A binder for this site on a bacterial DUF86 domain-containing protein faced a mixed surface, where leucines and isoleucines lay among polar and charged side chains on helices flanked by loops. The chemical problem was to cover the greasy parts without leaving buried polar groups short of partners. The structures and binding outcomes described here were a model's predictions, presumably sensible but not measured.

Target sequence: MTGALADLPLKNKRQFLKNRHNIAAAESYLRRSLEALFDIGRHILAKSFGFPATEYKEIARGLQDKKILNEEEAELMRKMAGYRNRMVHFYHEITPEELHEICLNHLDEINLLLDRMLHSIGKKE

Starting nanobody sequence: DVQLVESGGGLVQAGGSLRLSCAASGFTVRTAYLYWGRQAPGKGREWVSGIVPFSLLIAYASSVKGRFTISRDNAKNTLYLQMNNLKPEDTALYYCARLVLRGDGRIYWGQGTQVTVSS

In silico complex, binder last:
Amino acid sequence: MTGALADLPLKNKRQFLKNRHNIAAAESYLRRSLEALFDIGRHILAKSFGFPATEYKEIARGLQDKKILNEEEAELMRKMAGYRNRMVHFYHEITPEELHEICLNHLDEINLLLDRMLHSIGKKE
Amino acid sequence: DVQLVESGGGLVQAGGSLRLSCAASGFTVRTAYLYWGRQAPGKGREWVSGIVPFSLLIAYASSVKGRFTISRDNAKNTLYLQMNNLKPEDTALYYCARLVLRGDGRIYWGQGTQVTVSS
């Protein structure tokens, strides 16, 4: 379960959508969570493999190339890059309904990616 | 200097609970990337749980999900791991660690605290 997003009434779609605070909080939490996920990925590539990626698509590709993520996991990470890009660069392209769907149904994918990356960096040295 | 000091380990029977603490100095836990790892006798290290700045993401290894809870107390600058329903396979030396993503990119480790779970 993702941390700050767990405080939102995600199970009750009607309740979630009725309150603009839920929508604003979910957008902020999701965007910042995705940024944190990619910061970790960028760190792994730069520090452990000498591959300084700048764009999120490069990070997903690099993690696949270095065998941190398999093909399916890399595709998930590319999908997450797409969500973040839409939230930052394409103002209003994500509807409250789509935001709710992402938070309800795709947080497990974010957790999976974090698991894979933490596995890679949990070793001493 | 960055320091991480773990405490709260001990001997406990299966099904029991322990809370591990990691007192941090030299940095602020609220804005840090932090995690717990463990190393069982004769085994490699594995990650247990991680938390990103402001608790935006919290993750657990599948083996501990639902039983362990990571948290932080920003006023005490301390990271916690609440361990419930402990099993013999949870026996390990538990470490907290700080991942520095900007700057030197180092991982700072504590010395660890021993958790032993008897059947």

Residues were numbered sequentially along each chain rather than by an antibody scheme. All mutations were in the nanobody, whose binding loops are CDR1, CDR2 and CDR3.

## Round 1

After V52F, L57E, L99Q and L101H, the binder showed a large loss in predicted affinity relative to the starting design. In CDR2, Val52 had rested on target Ala36, and Leu57 on target Ser33, Ile110 and Leu114. Both CDR3 leucines had met target His43, with Leu101 also covering target Asp39 and Ile40. The variant could not be placed reliably, perhaps because three contacting leucines became polar at once.

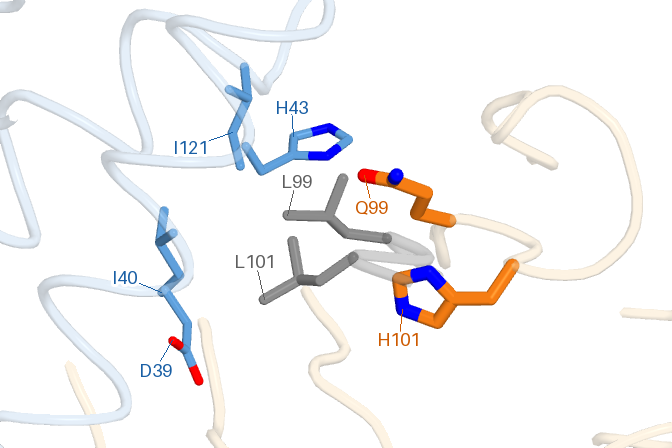
L101H and L99Q are laid onto the earlier pose near target Asp39, Ile40 and His43, with old side chains gray, new ones orange and target residues blue. Here and below, any dashes link polar atoms that lie close in one sampled model; only those that persist from model to model count as bonds in the text.

## Round 2

L99H with G105Y was predicted to bind far worse than the current lead, still the starting design. In CDR3, Leu99 had leaned on target His43, while Gly105 had grazed target His43 and Lys47. No dependable pose emerged to show which new ring was the problem.

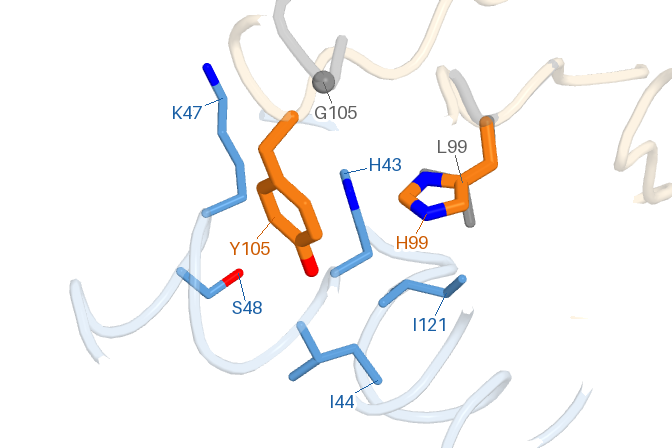
G105Y and L99H are laid onto the earlier pose near target His43, Lys47 and Ile121.

## Round 3

Carrying L34M and G105L, the binder was impaired in predicted binding. Leu34 in CDR1 had made no lasting target contact, and Gly105 had lain at the edge of the interface. The new pose was uncertain, so contacts did not explain the loss.

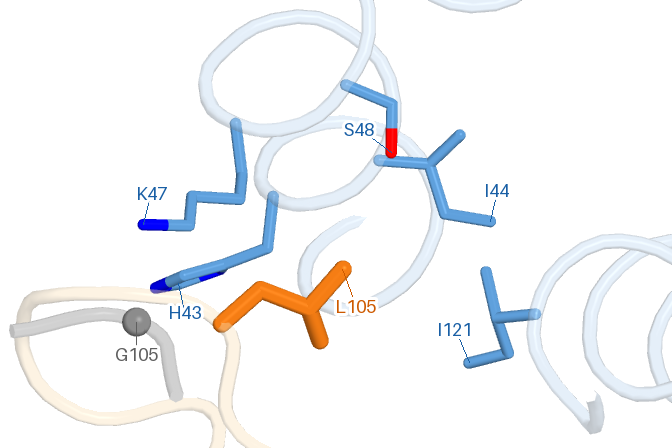
G105L is shown with target His43, Ile44 and Lys47.

## Round 4

In silico, the affinity of the Y35S and L101A variant declined sharply. Tyr35 in CDR1 had only brushed target Ile121, whereas Leu101 had covered target Asp39, Ile40 and His43. Alanine was plausibly too short to replace that packing, although no reliable pose was available to confirm it.

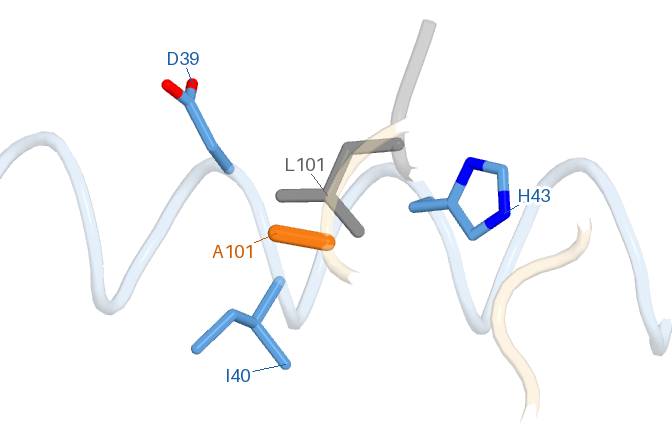
L101A is shown with target Asp39, Ile40 and His43.

## Round 5

Introducing Y35V and S55T gave essentially no shift in predicted binding. Position 35 traded a faint contact with target Ile121 for one with target Leu118, and Leu99 left target His43. In CDR2, Thr55 kept serine's main-chain hydrogen bond to target Ala4, a kind of bond that different side chains can support. The starting design remained the lead.

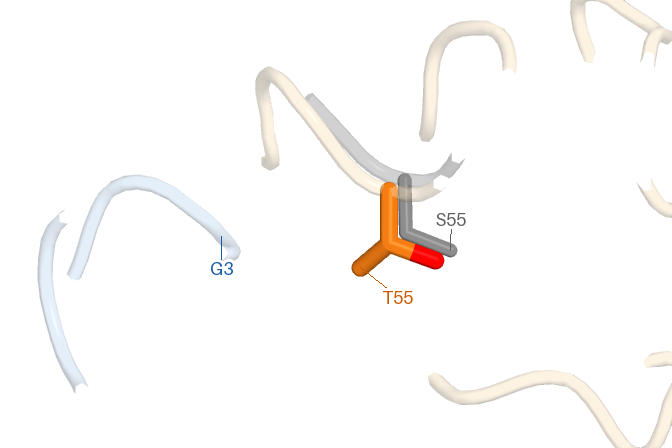
S55T is shown with target Gly3.

## Round 6

As a result of S55F, L57F, I58T and L101K, predicted affinity fell steeply. The original CDR2 residues had contacted target Gly3, Ala4, Ser33, Ile110 and Leu114, but the variant had no trustworthy pose. Crowding by the new rings or a lysine charge over target Ile40 could each have contributed.

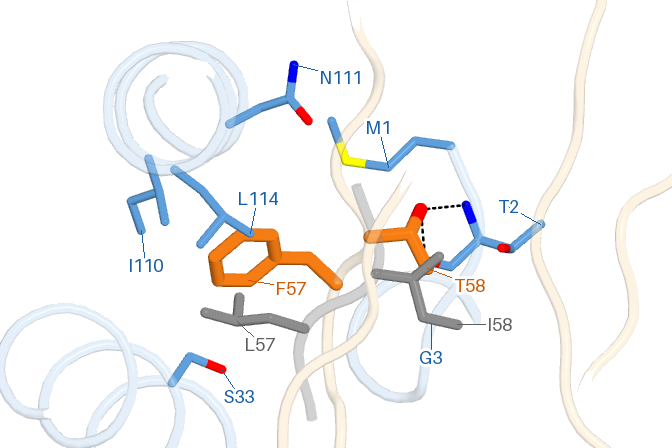
L57F and I58T are shown with target Gly3, Ser33, Ile110 and Leu114.

## Round 7

After Y33F, V52F, S55D and G105A, the binder showed a gain in predicted affinity and became the current lead. The pose shifted. In CDR1, Tyr33 had touched target Ala36 and Ile40, while Phe33 lay against target Ile40, Leu114 and Leu118. Phe52 kept valine's contact with target Ala36 and added target Ser33 and Leu114. Both rings probably suited this largely nonpolar patch because they had no polar group to bury.

Asp55 retained the bond to target Ala4, and Ala105 settled against target His43 and Lys47. Framework Trp47 gained a hydrogen bond to target Asp115, and Leu56 gained main-chain bonds to target Ala4 and Leu5, while Leu57 and Ala59 lost their packing against target Leu114. No single mutation could be credited.

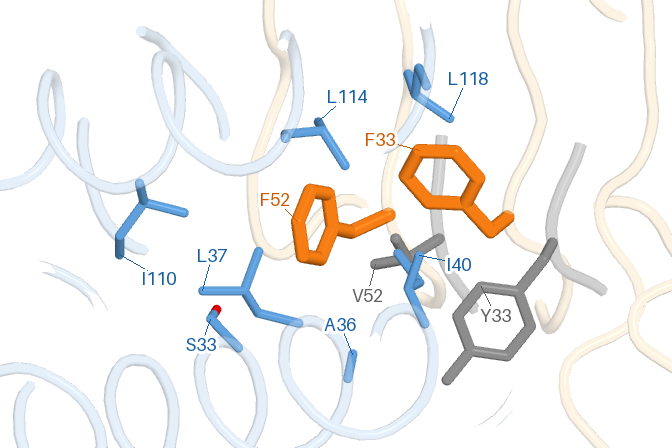
V52F and Y33F are shown with target Ala36, Ile40, Leu114 and Leu118.

## Round 8

F33Y with A105G was computed to bind far worse than the current lead. These reversions put a hydroxyl on the ring facing target Ile40, Leu114 and Leu118, and removed the methyl beside target His43 and Lys47. The pose became uncertain, suggesting that Phe52 and Asp55 were not sufficient for the previous gain.

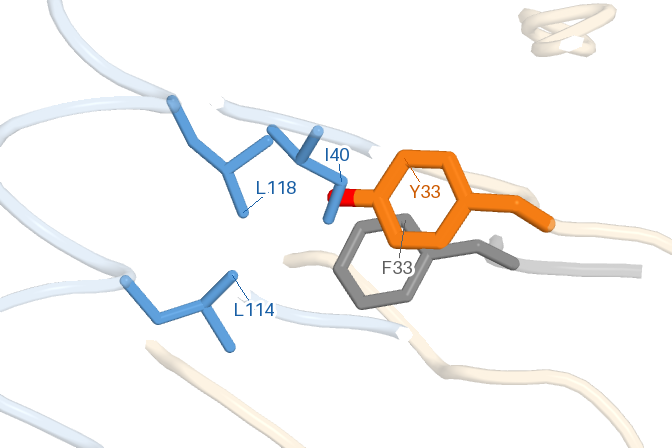
F33Y is shown with target Ile40, Leu114 and Leu118.

## Round 9

Carrying L56K and G103E, the binder was severely impaired in predicted binding. Leu56 had lain against target Tyr29 and Arg32, whereas Gly103 in CDR3 had no regular partner. Lysine may have been repelled by that arginine, though the variant could not be positioned with confidence.

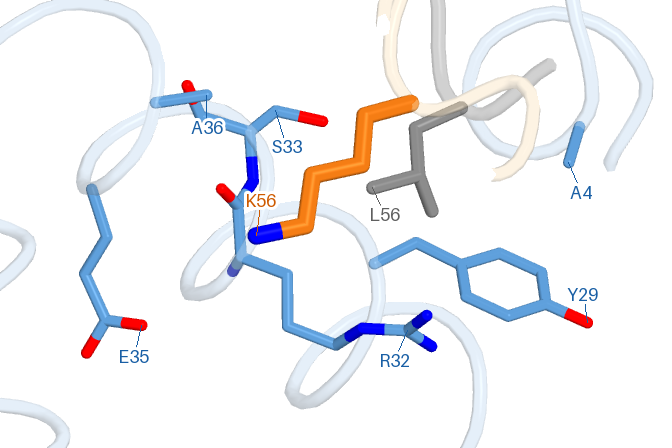
L56K is laid onto the earlier pose near target Tyr29 and Arg32.

## Round 10

In silico, the affinity of the F54E and I107T variant improved, and both mutations were carried forward. Position 54 in CDR2 only skimmed target Arg32 before and after, so the new charge formed no evident salt bridge. In CDR3, Ile107 had grazed target Ile121, whereas Thr107 hydrogen-bonded to target His43. The backbone of Val100 also bonded to that histidine, and Phe52 reached target Ile40. Giving the histidine polar partners was a plausible source of the gain.

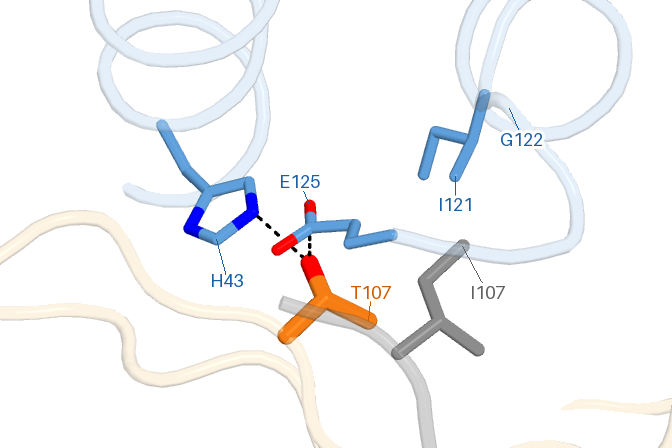
I107T is shown with target His43 and Ile121.

## Round 11

Introducing D55A, L56I, L57T and I58H brought a large decline in predicted binding. Ala55 kept its main-chain bond, but position 56 lost those to target Ala4 and Leu5, and position 58 lost one to target Thr2. Leu57 had contacted target Met1, Leu5, Ser33 and Ile110, while the smaller threonine hardly reached the target. Val100 also lost its bond to target His43. Together, the mutations seemed to loosen CDR2 from the target's N-terminal segment.

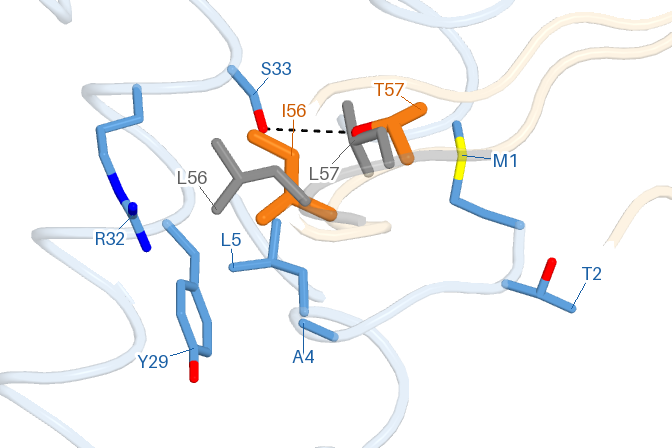
L56I and L57T are shown with target Met1, Leu5, Tyr29, Arg32 and Ser33.

## Round 12

As a result of F33Y and T107I, computed affinity decreased greatly. Tyr33 held no stable target contact, and Ile107 exchanged the hydrogen bond to target His43 for packing against target Ile121. Trp47 and Leu56 lost their hydrogen bonds too. A new salt bridge from binder Lys65 to target Asp108 and a backbone bond from Leu101 to target His43 evidently did not compensate.

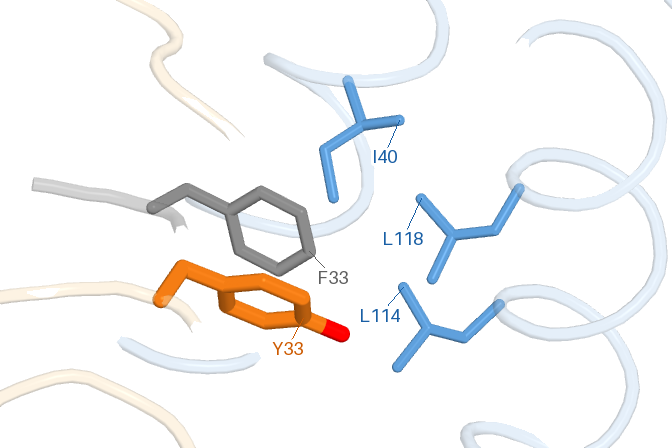
F33Y is shown beside target Ile40, Leu114 and Leu118.

## Round 13

After R102A and A105L, the binder showed higher predicted affinity and became the current lead. In CDR3, Ala102 gave up arginine's salt bridge to target Asp39. Leu105 no longer packed against target Lys47 as alanine had, but kept the contact with target His43 and added a backbone hydrogen bond to it.

The salt bridge may have been worth little, since pairing charges costs them some hydration. Leu105 had also appeared in the loss of round 3, so its effect may have depended on its surroundings, or the companion mutations may have decided both outcomes.

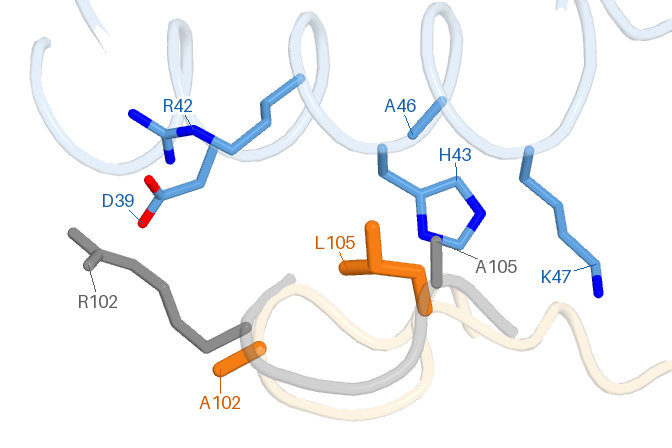
A105L and R102A are shown with target Asp39, His43 and Lys47.

## Round 14

F33E, F52Y, I58L and L105I together were predicted to bind far worse than the current lead. The two phenylalanines had shared target Ile40 and Leu114, while Ile58 and Leu105 had made backbone bonds to target Thr2 and His43, respectively. No credible pose remained. Bringing a charge and a hydroxyl to the nonpolar patch was one likely cost.

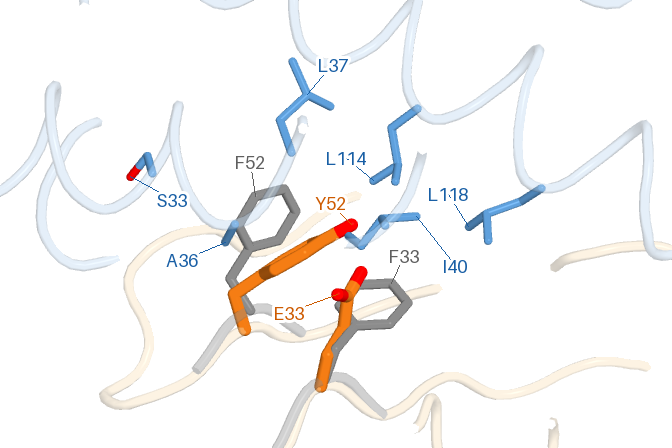
F52Y and F33E are laid onto the earlier pose near target Ala36, Ile40, Leu114 and Leu118.

## Round 15

Carrying L56Y and A59L, the binder was much weaker in modelled binding. Tyr56 gained a hydrogen bond to target Arg32 but lost the main-chain bond to target Ala4. In CDR2, Leu59 pressed on target Asn111 and Leu114, which alanine had scarcely reached. Tyr60 and Leu99 gained contacts, yet Phe52 left target Ile40 and Val100 lost its bond to target His43. The added bulk may have displaced more useful interactions.

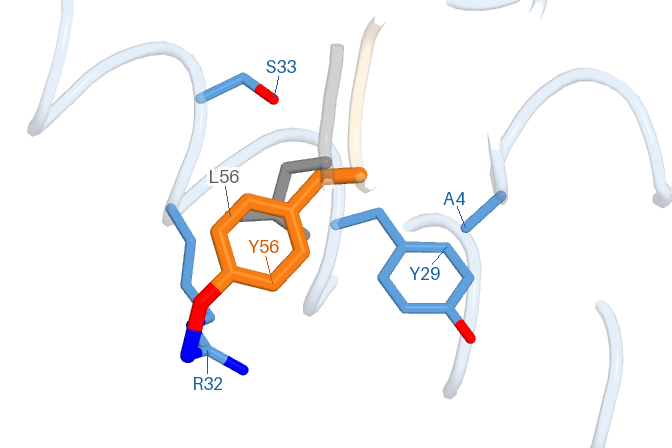
L56Y is shown with target Ala4, Tyr29 and Arg32.

## Round 16

In silico, the affinity of the F33Y and F52V variant dropped far below that of the current lead. Both positions returned to their starting contacts, Tyr33 on target Ala36 and Ile40 and Val52 on target Ala36 alone. Leu57 regained target Leu114 and Leu101 regained target His43, but Leu56 lost its main-chain bonds and framework Arg45 its packing against target Gly122. The paired phenylalanines thus appeared to support contacts well beyond their own.

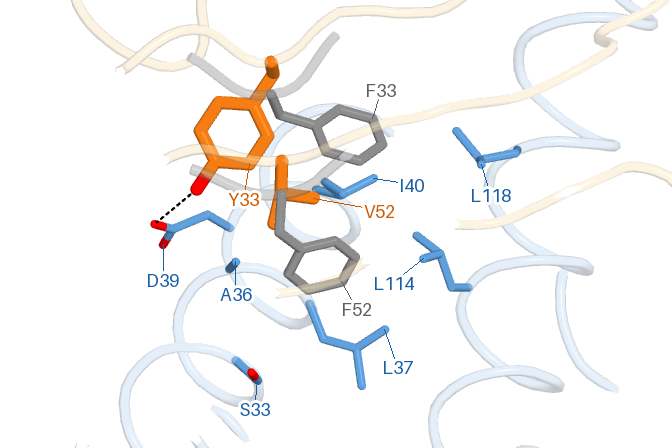
F52V and F33Y are shown with target Ala36, Ile40, Leu114 and Leu118.

## Round 17

As a result of F33M, A59M, V100L and R106Y, predicted affinity decreased sharply. Met33 kept target Ile40 but lost target Leu114 and Leu118, suggesting that a flexible chain filled the patch less well than a phenyl ring. Met59 lay against target Asn111 and Leu114, and Phe52 left target Ile40, echoing round 15. Leu100 lacked valine's backbone bond to target His43, Leu99 lost its packing there, and position 106 stayed peripheral.

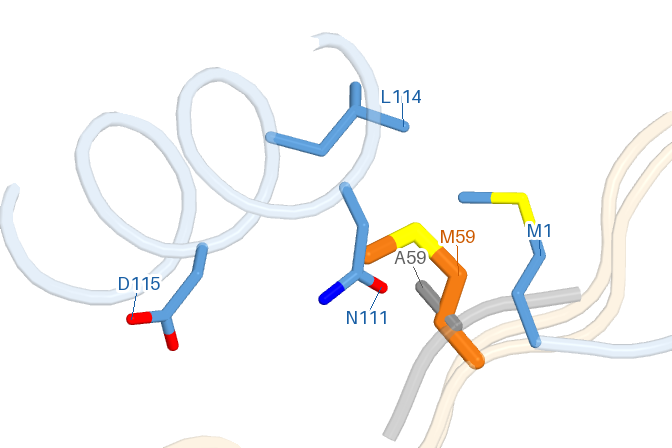
A59M is shown with target Asn111, Leu114 and Asp115.

## What the predictions favored

The best design came from round 13 and was predicted to bind far better than the start. It carried Y33F, V52F, F54E, S55D, R102A, G105L and I107T.

Final sequence: DVQLVESGGGLVQAGGSLRLSCAASGFTVRTAFLYWGRQAPGKGREWVSGIFPEDLLIAYASSVKGRFTISRDNAKNTLYLQMNNLKPEDTALYYCARLVLAGDLRTYWGQGTQVTVSS

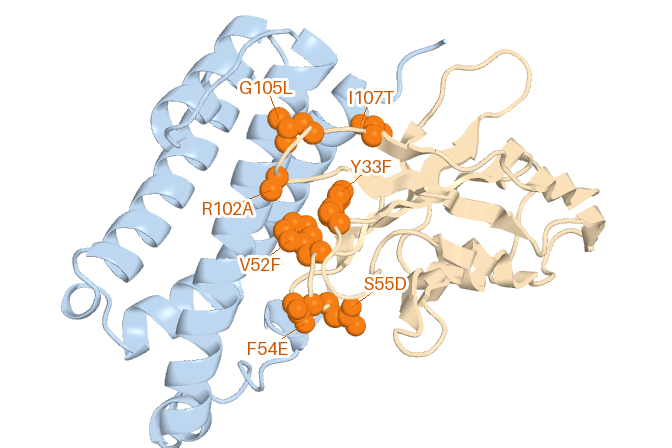
The whole final complex is shown with the target pale blue, the binder pale orange and side chains that differ from the start as orange spheres.

Because mutations always came in groups, preferences at single positions remained inferences. The predictions favored phenylalanine at binder positions 33 and 52, covering target Ala36, Ile40, Leu114 and Leu118, with Trp47 bonded to target Asp115. They favored keeping Leu56, Leu57 and Ile58, whose aliphatic side chains provided packing while the CDR2 backbone paired with the target's N-terminal segment. Around target His43, they favored leucines at binder positions 99 and 105, a small hydrogen-bonding threonine at 107, and backbone bonds from 100 and 105, with Leu101 covering target Asp39 and Ile40.

The predictions disfavored combinations that replaced Phe33, even with tyrosine or methionine, made the contacting leucines polar or charged, or enlarged Ala59. New contacts elsewhere did not rescue variants that disturbed the central packing and backbone bonds.